# Binder swaps against DAD2

The target is DASH complex subunit DAD2 from Agaricomycetes.

Target sequence: MSQPHATSATQVKDRQYAHLSASLIRLSHSIGQTADLFAALQVDLDAMRLLAGWHASQFMSVGAATTEEIIQAAEDKEDKDSE

Starting minibinder: NIVDEIIEGLEESIEGNEASIESLRELIRILETLVATDEASSDDGDDLIDVAIAILKRAIRRANLIIERLEEIIRIIRIIIRLIKEIDDNDNDN

Every structure and binding outcome here is computed, not measured.

## Candidate 1

Would swapping the binder's Arg58 to Lys and Arg69 to Met give stronger or weaker predicted binding?

Prediction: Weaker. Lys58 keeps the salt bridge to target Asp44, but Met69 loses arginine's hydrogen bond to target Gln33. Binder Ala59 and Arg62 also stop packing against that aspartate. Either swap could be responsible.

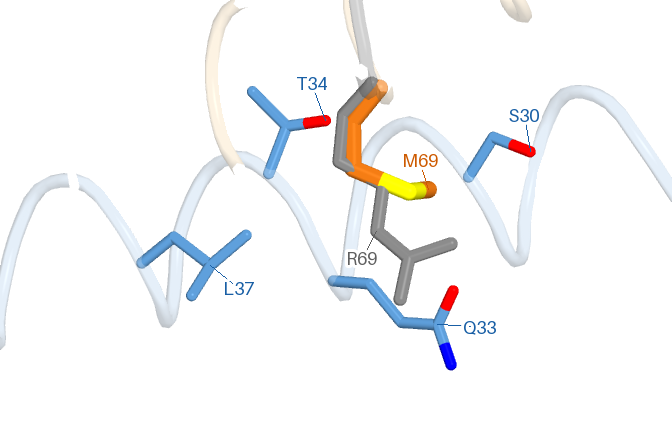
Arg69 to Met near target Ser30 and Gln33, with the old side chain gray, the new one orange and target residues blue. Only one of the repeated predictions is pictured each time, with dashes for its possible hydrogen bonds; the text counts only contacts that most of the models share.

## Candidate 2

Do Glu22 to Arg and Ala52 to Ile raise, lower or preserve modelled binding?

Prediction: They lower it, so the starting design remains the current lead. Binder position 22 has no steady target contact either way. The bulkier Ile52 touches target Leu51 instead of Met48, perhaps nudging the helices apart, as packing on target Asp44 and Gln33 also thins.

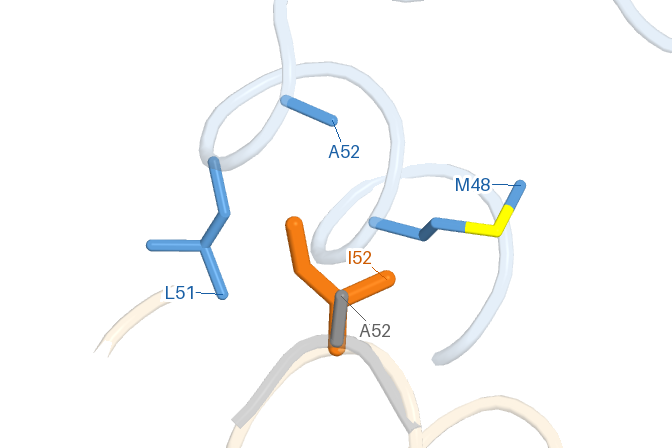
Ala52 to Ile near target Met48 and Leu51.

## Candidate 3

Glu39 to Gln with Arg62 to His: expected gain, loss or wash?

Prediction: Gain, and both swaps carry forward. His62 gives up arginine's salt bridge to target Asp44 and backbone hydrogen bond to Ala40. It instead hydrogen-bonds to Asp44 and packs against target Ala40 and Leu41. A compact ring may suit this partly hydrophobic spot, though binder Gln39, without steady target contact, could also contribute.

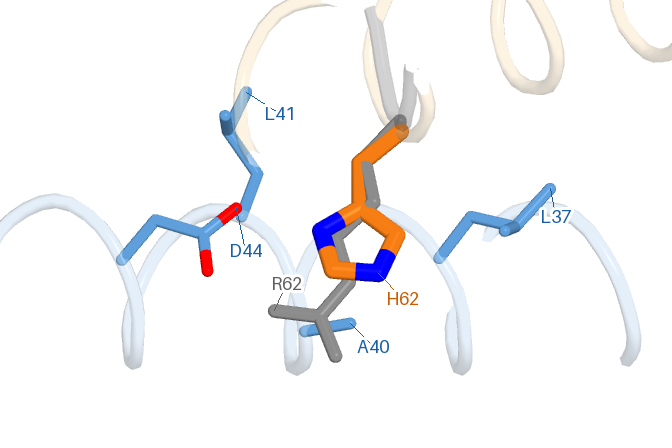
Arg62 to His beside target Ala40, Leu41 and Asp44.

## Candidate 4

Would Arg58 to Glu with Leu70 to Pro make a stronger or weaker predicted binder?

Prediction: Much weaker, with no reliable model of the complex. Glu58 would put a negative charge beside target Asp44. Proline, replacing a leucine that rests on target Thr34, probably disrupts the binder's second helix.

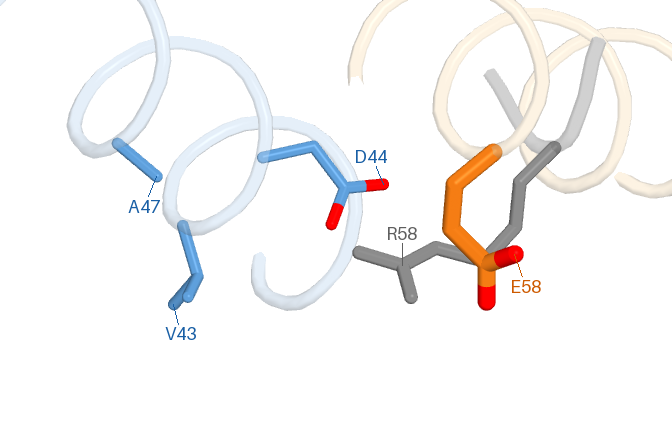
Arg58 to Glu near target Asp44.

## Candidate 5

Does Ala59 to Asn raise, lower or preserve modelled binding?

Prediction: It lowers it sharply. Asn59 loses alanine's backbone hydrogen bond to target Asp44 and reaches target Leu41, which binder His62 no longer touches. The spot seems too tight for a larger, polar side chain.

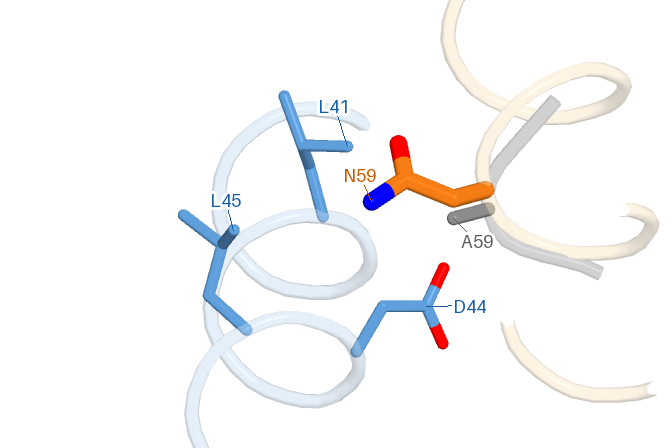
Ala59 to Asn beside target Leu41 and Asp44.

## Candidate 6

Ala59 to Glu with Ile73 to Tyr: expected gain, loss or wash?

Prediction: A heavy loss, leaving the binding arrangement uncertain. Glu59 would bring bulk and like charge to target Asp44, while tyrosine may overfill isoleucine's place among target Leu27, Ser30 and Ile31. Their effects cannot be separated.

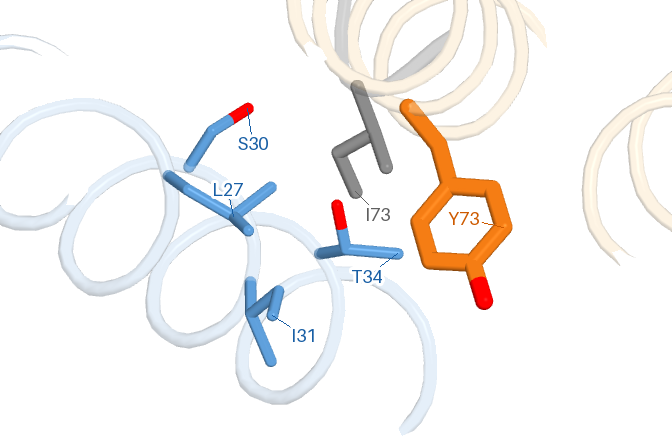
Ile73 to Tyr, overlaid on the earlier pose, near target Leu27, Ser30 and Ile31.

## Candidate 7

Would Ile66 to Arg with Leu70 to Phe give stronger or weaker predicted binding?

Prediction: Far weaker. Arg66 keeps isoleucine's contacts with target Leu37, Phe38 and Leu41 and hydrogen-bonds to Leu37's backbone; Phe70 touches target Phe38 as well as Thr34. However, binder Ala59 loses its hydrogen bond to target Asp44. Placing a charge on a hydrophobic patch may outweigh the added contacts.

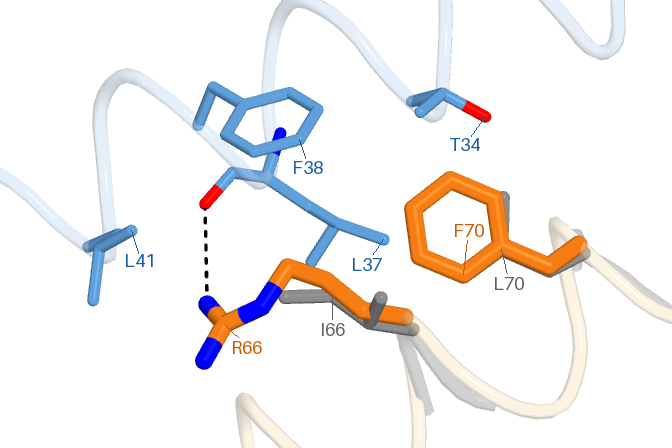
Ile66 to Arg and Leu70 to Phe against target Thr34, Leu37, Phe38 and Leu41.

## Candidate 8

Do Leu56 to Glu and Leu83 to Phe raise, lower or preserve modelled binding?

Prediction: They roughly preserve it, and the current lead stays. Glu56 still touches target Met48, now joined by binder Leu24, and Phe83 keeps leucine's contacts with target His19 and Leu20. Both positions appear tolerant.

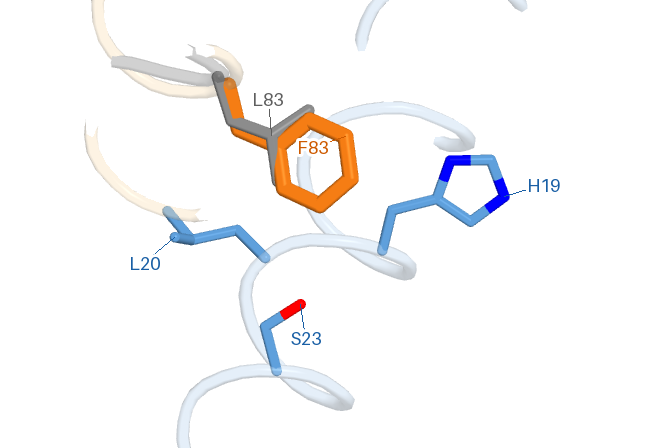
Leu83 to Phe beside target His19 and Leu20.

## Candidate 9

Ile73 to Gln: expected gain, loss or wash?

Prediction: Gain, making this the current lead. Gln73 retains the packing on target Leu27, Ser30 and Ile31 and adds hydrogen bonds to Ser30 and Thr34, whose hydroxyls probably suit its amide. Binder Arg69 and Glu72 also bond to target Ser30, giving up their hydrogen bond to Gln33 and salt bridge to Arg26, respectively.

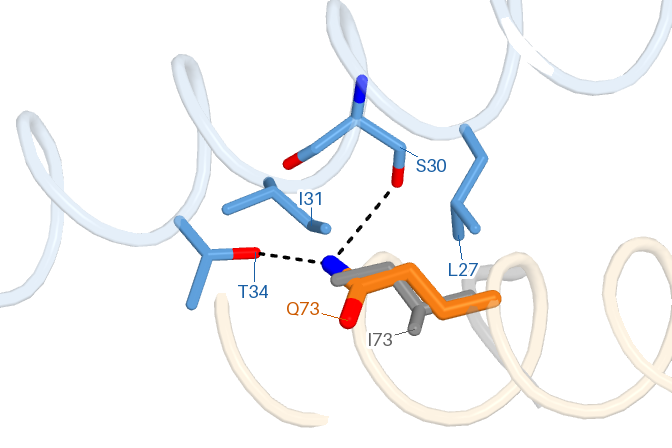
Ile73 to Gln among target Leu27, Ser30, Ile31 and Thr34.

## Candidate 10

Would Ile76 to Leu make a stronger or weaker predicted binder?

Prediction: Neither; it seems equivalent and is not kept. Leucine loses touch with target Ser23 but still covers Arg26 and Leu27, so similar hydrophobic bulk apparently suffices.

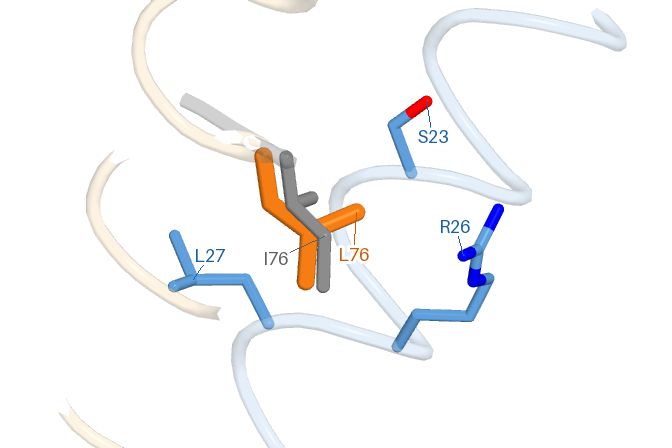
Ile76 to Leu beside target Ser23, Arg26 and Leu27.

## Candidate 11

Does Thr33 to Ala raise, lower or preserve modelled binding?

Prediction: It essentially preserves it, leaving the current lead in place. This position, in the binder's first helix, makes no steady target contact with either side chain.

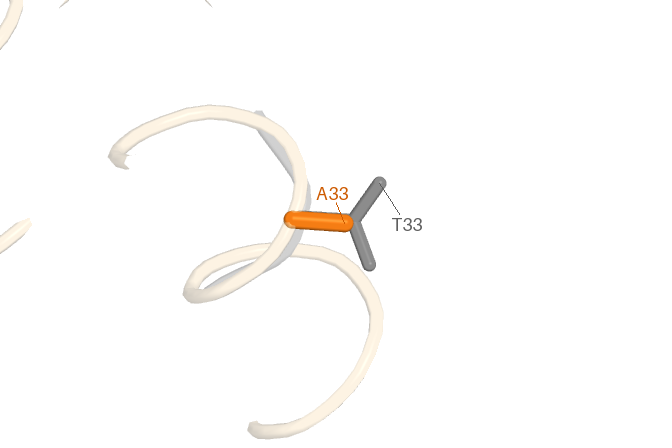
Thr33 to Ala, with no target residue close enough to draw.

## Candidate 12

Arg58 to Gln with Asp91 to Pro: expected gain, loss or wash?

Prediction: A wash, so neither is kept. Gln58 replaces the salt bridge to target Asp44 with a hydrogen bond. Pro91 loses the salt bridge to target Lys13, and proline is probably easier to accommodate this near the binder's end.

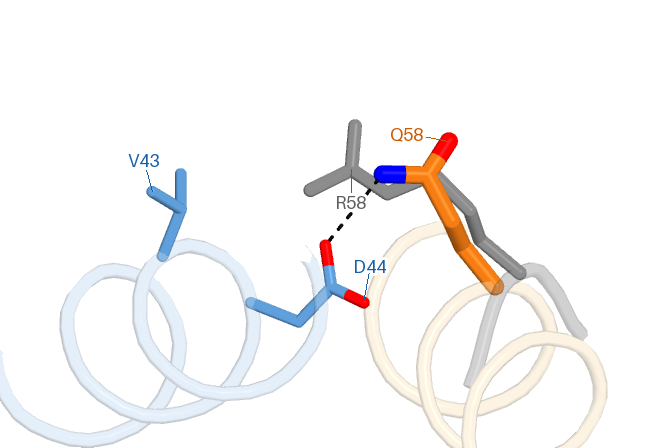
Arg58 to Gln beside target Val43 and Asp44.

## Candidate 13

Would Ile55 to Asn with Asp91 to Tyr give stronger or weaker predicted binding?

Prediction: About the same; the current lead stands. Asn55 trades packing on target Asp44, Ala47 and Met48 for a hydrogen bond to Asp44's backbone, which may compensate. Tyr91 drops the salt bridge to target Lys13, again suggesting it is dispensable.

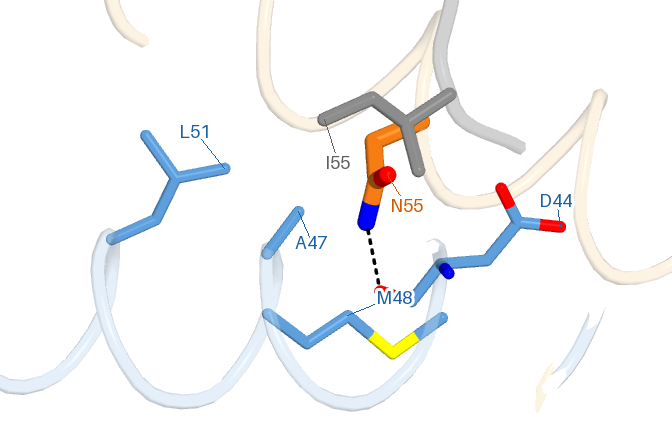
Ile55 to Asn near target Asp44, Ala47 and Met48.

## Candidate 14

Do Val51 to Gln and Ile80 to Tyr raise, lower or preserve modelled binding?

Prediction: They lower it greatly, and no dependable complex emerges. Binder Ile80 nestles among target Leu20, Ser23, Leu24 and Leu27, where tyrosine may not fit. Gln51 also replaces a hydrophobic partner of target Leu51, so the cause is unresolved.

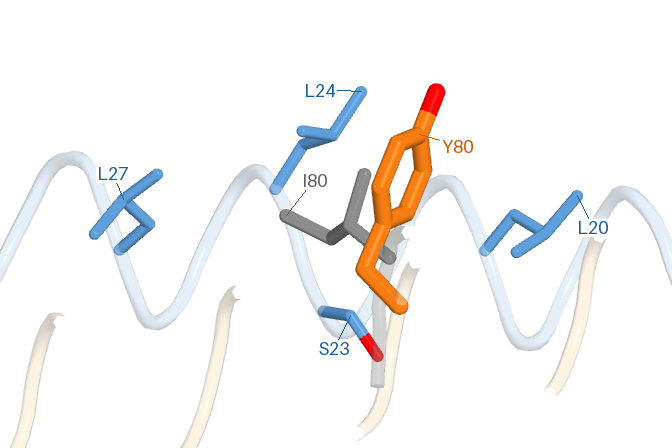
Ile80 to Tyr near target Leu20, Ser23, Leu24 and Leu27.

## Candidate 15

Ile81 to Gly: expected gain, loss or wash?

Prediction: Loss. Neither residue steadily touches the target, so contacts do not explain it. Glycine may destabilize the binder's second helix, which carries most of the interface.

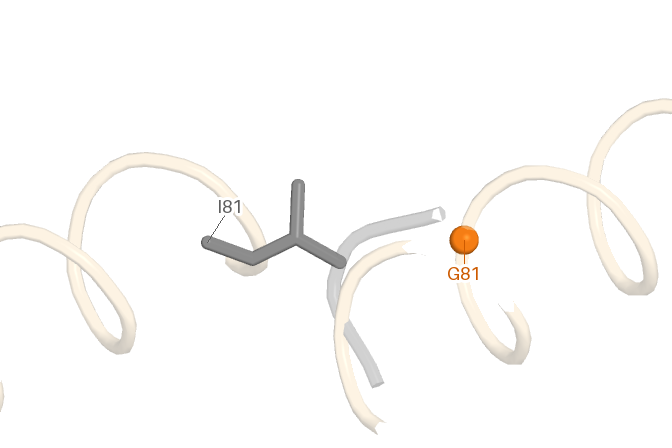
Ile81 to Gly, with no target residue close enough to draw.

## Candidate 16

Would Leu48 to Ile with Val51 to Ile make a stronger or weaker predicted binder?

Prediction: Neither, and the current lead is unchanged. Ile48 only grazes target Trp54 and His55, and Ile51 only grazes target Leu51, where the originals packed. Close fit at this end seems to matter little.

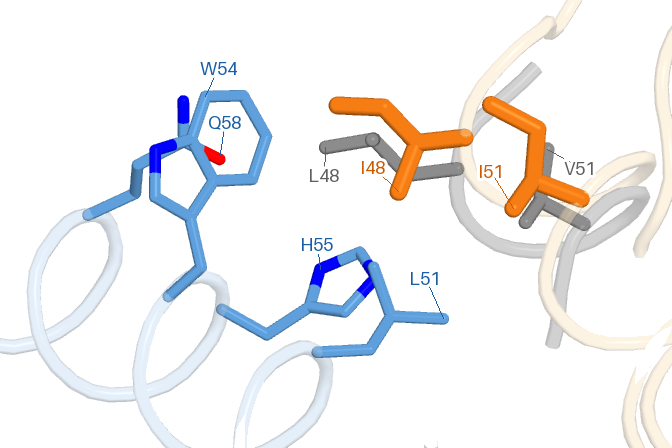
Leu48 to Ile and Val51 to Ile near target Leu51, Trp54 and His55.

## Candidate 17

Does Ile66 to Arg alone raise, lower or preserve modelled binding?

Prediction: It lowers it steeply. Arg66 keeps target Leu37 but loses Phe38 and Leu41. Binder Ala59 loses its bond to target Asp44, and His62 its packing on Leu41. Arginine is therefore damaging without Phe70, probably because this patch needs a hydrophobic partner.

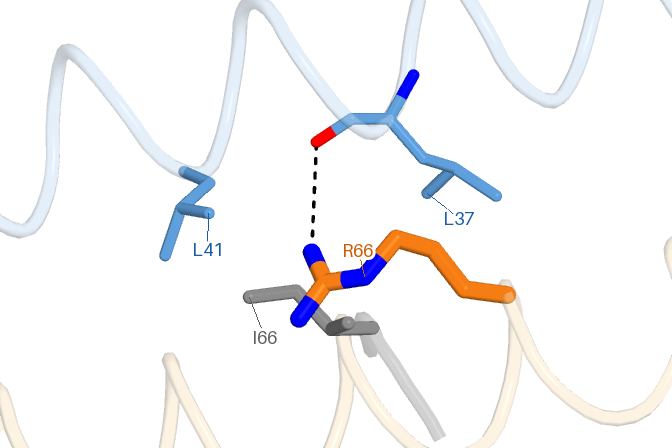
Ile66 to Arg near target Leu37 and Leu41.

## Candidate 18

Arg69 to Lys: expected gain, loss or wash?

Prediction: A wash, so arginine stays. Lys69 keeps the backbone hydrogen bond to target Ser30 and the packing on Gln33, adding a hydrogen bond to the latter. Either long, positive side chain seems to serve.

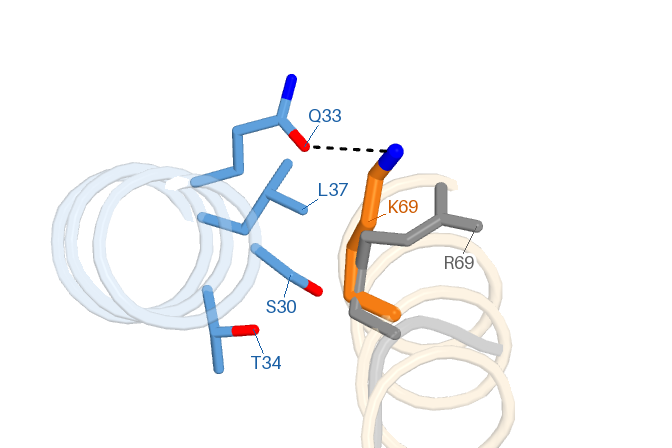
Arg69 to Lys beside target Ser30 and Gln33.

## What the predictions favor

The best design is candidate 9, carrying Glu39 to Gln, Arg62 to His and Ile73 to Gln. Its interface is confidently modelled, and its predicted binding is far better than the starting design's.

Final sequence: NIVDEIIEGLEESIEGNEASIESLRELIRILETLVATDQASSDDGDDLIDVAIAILKRAIRHANLIIERLEEQIRIIRIIIRLIKEIDDNDNDN

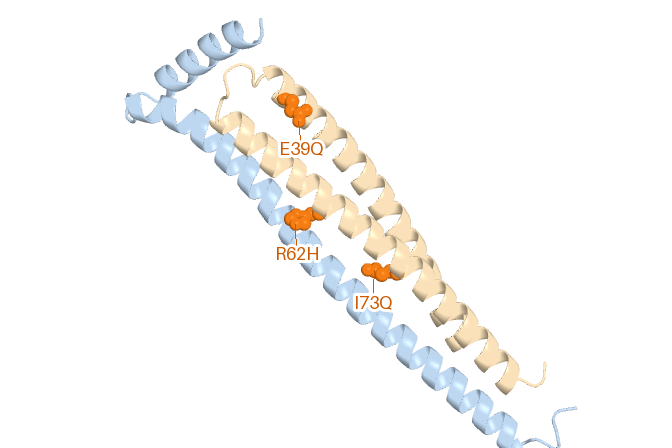
The final complex, with the target pale blue, the binder pale orange and changed side chains as orange spheres.

The predictions favor an unbroken binder helix lying along the target's helix. Binder position 66 needs a hydrophobic side chain for target Leu37, Phe38 and Leu41, and position 73 benefits from glutamine, which packs while bonding to target Ser30 and Thr34. Around target Asp44, the models favor a small Ala59 and hydrogen-bond donors at 58 and 62, with histidine at 62 supported only as part of a pair. Aliphatic residues at 76 and 80 cover the target's leucine-rich stretch. Binder positions 48, 56, 83 and 91 look more forgiving.

The clearest things to avoid are arginine at 66, asparagine at 59 and glycine at 81. Acids facing target Asp44, proline at 70 and tyrosine at 73 or 80 are also suspect, though each appears only alongside another swap.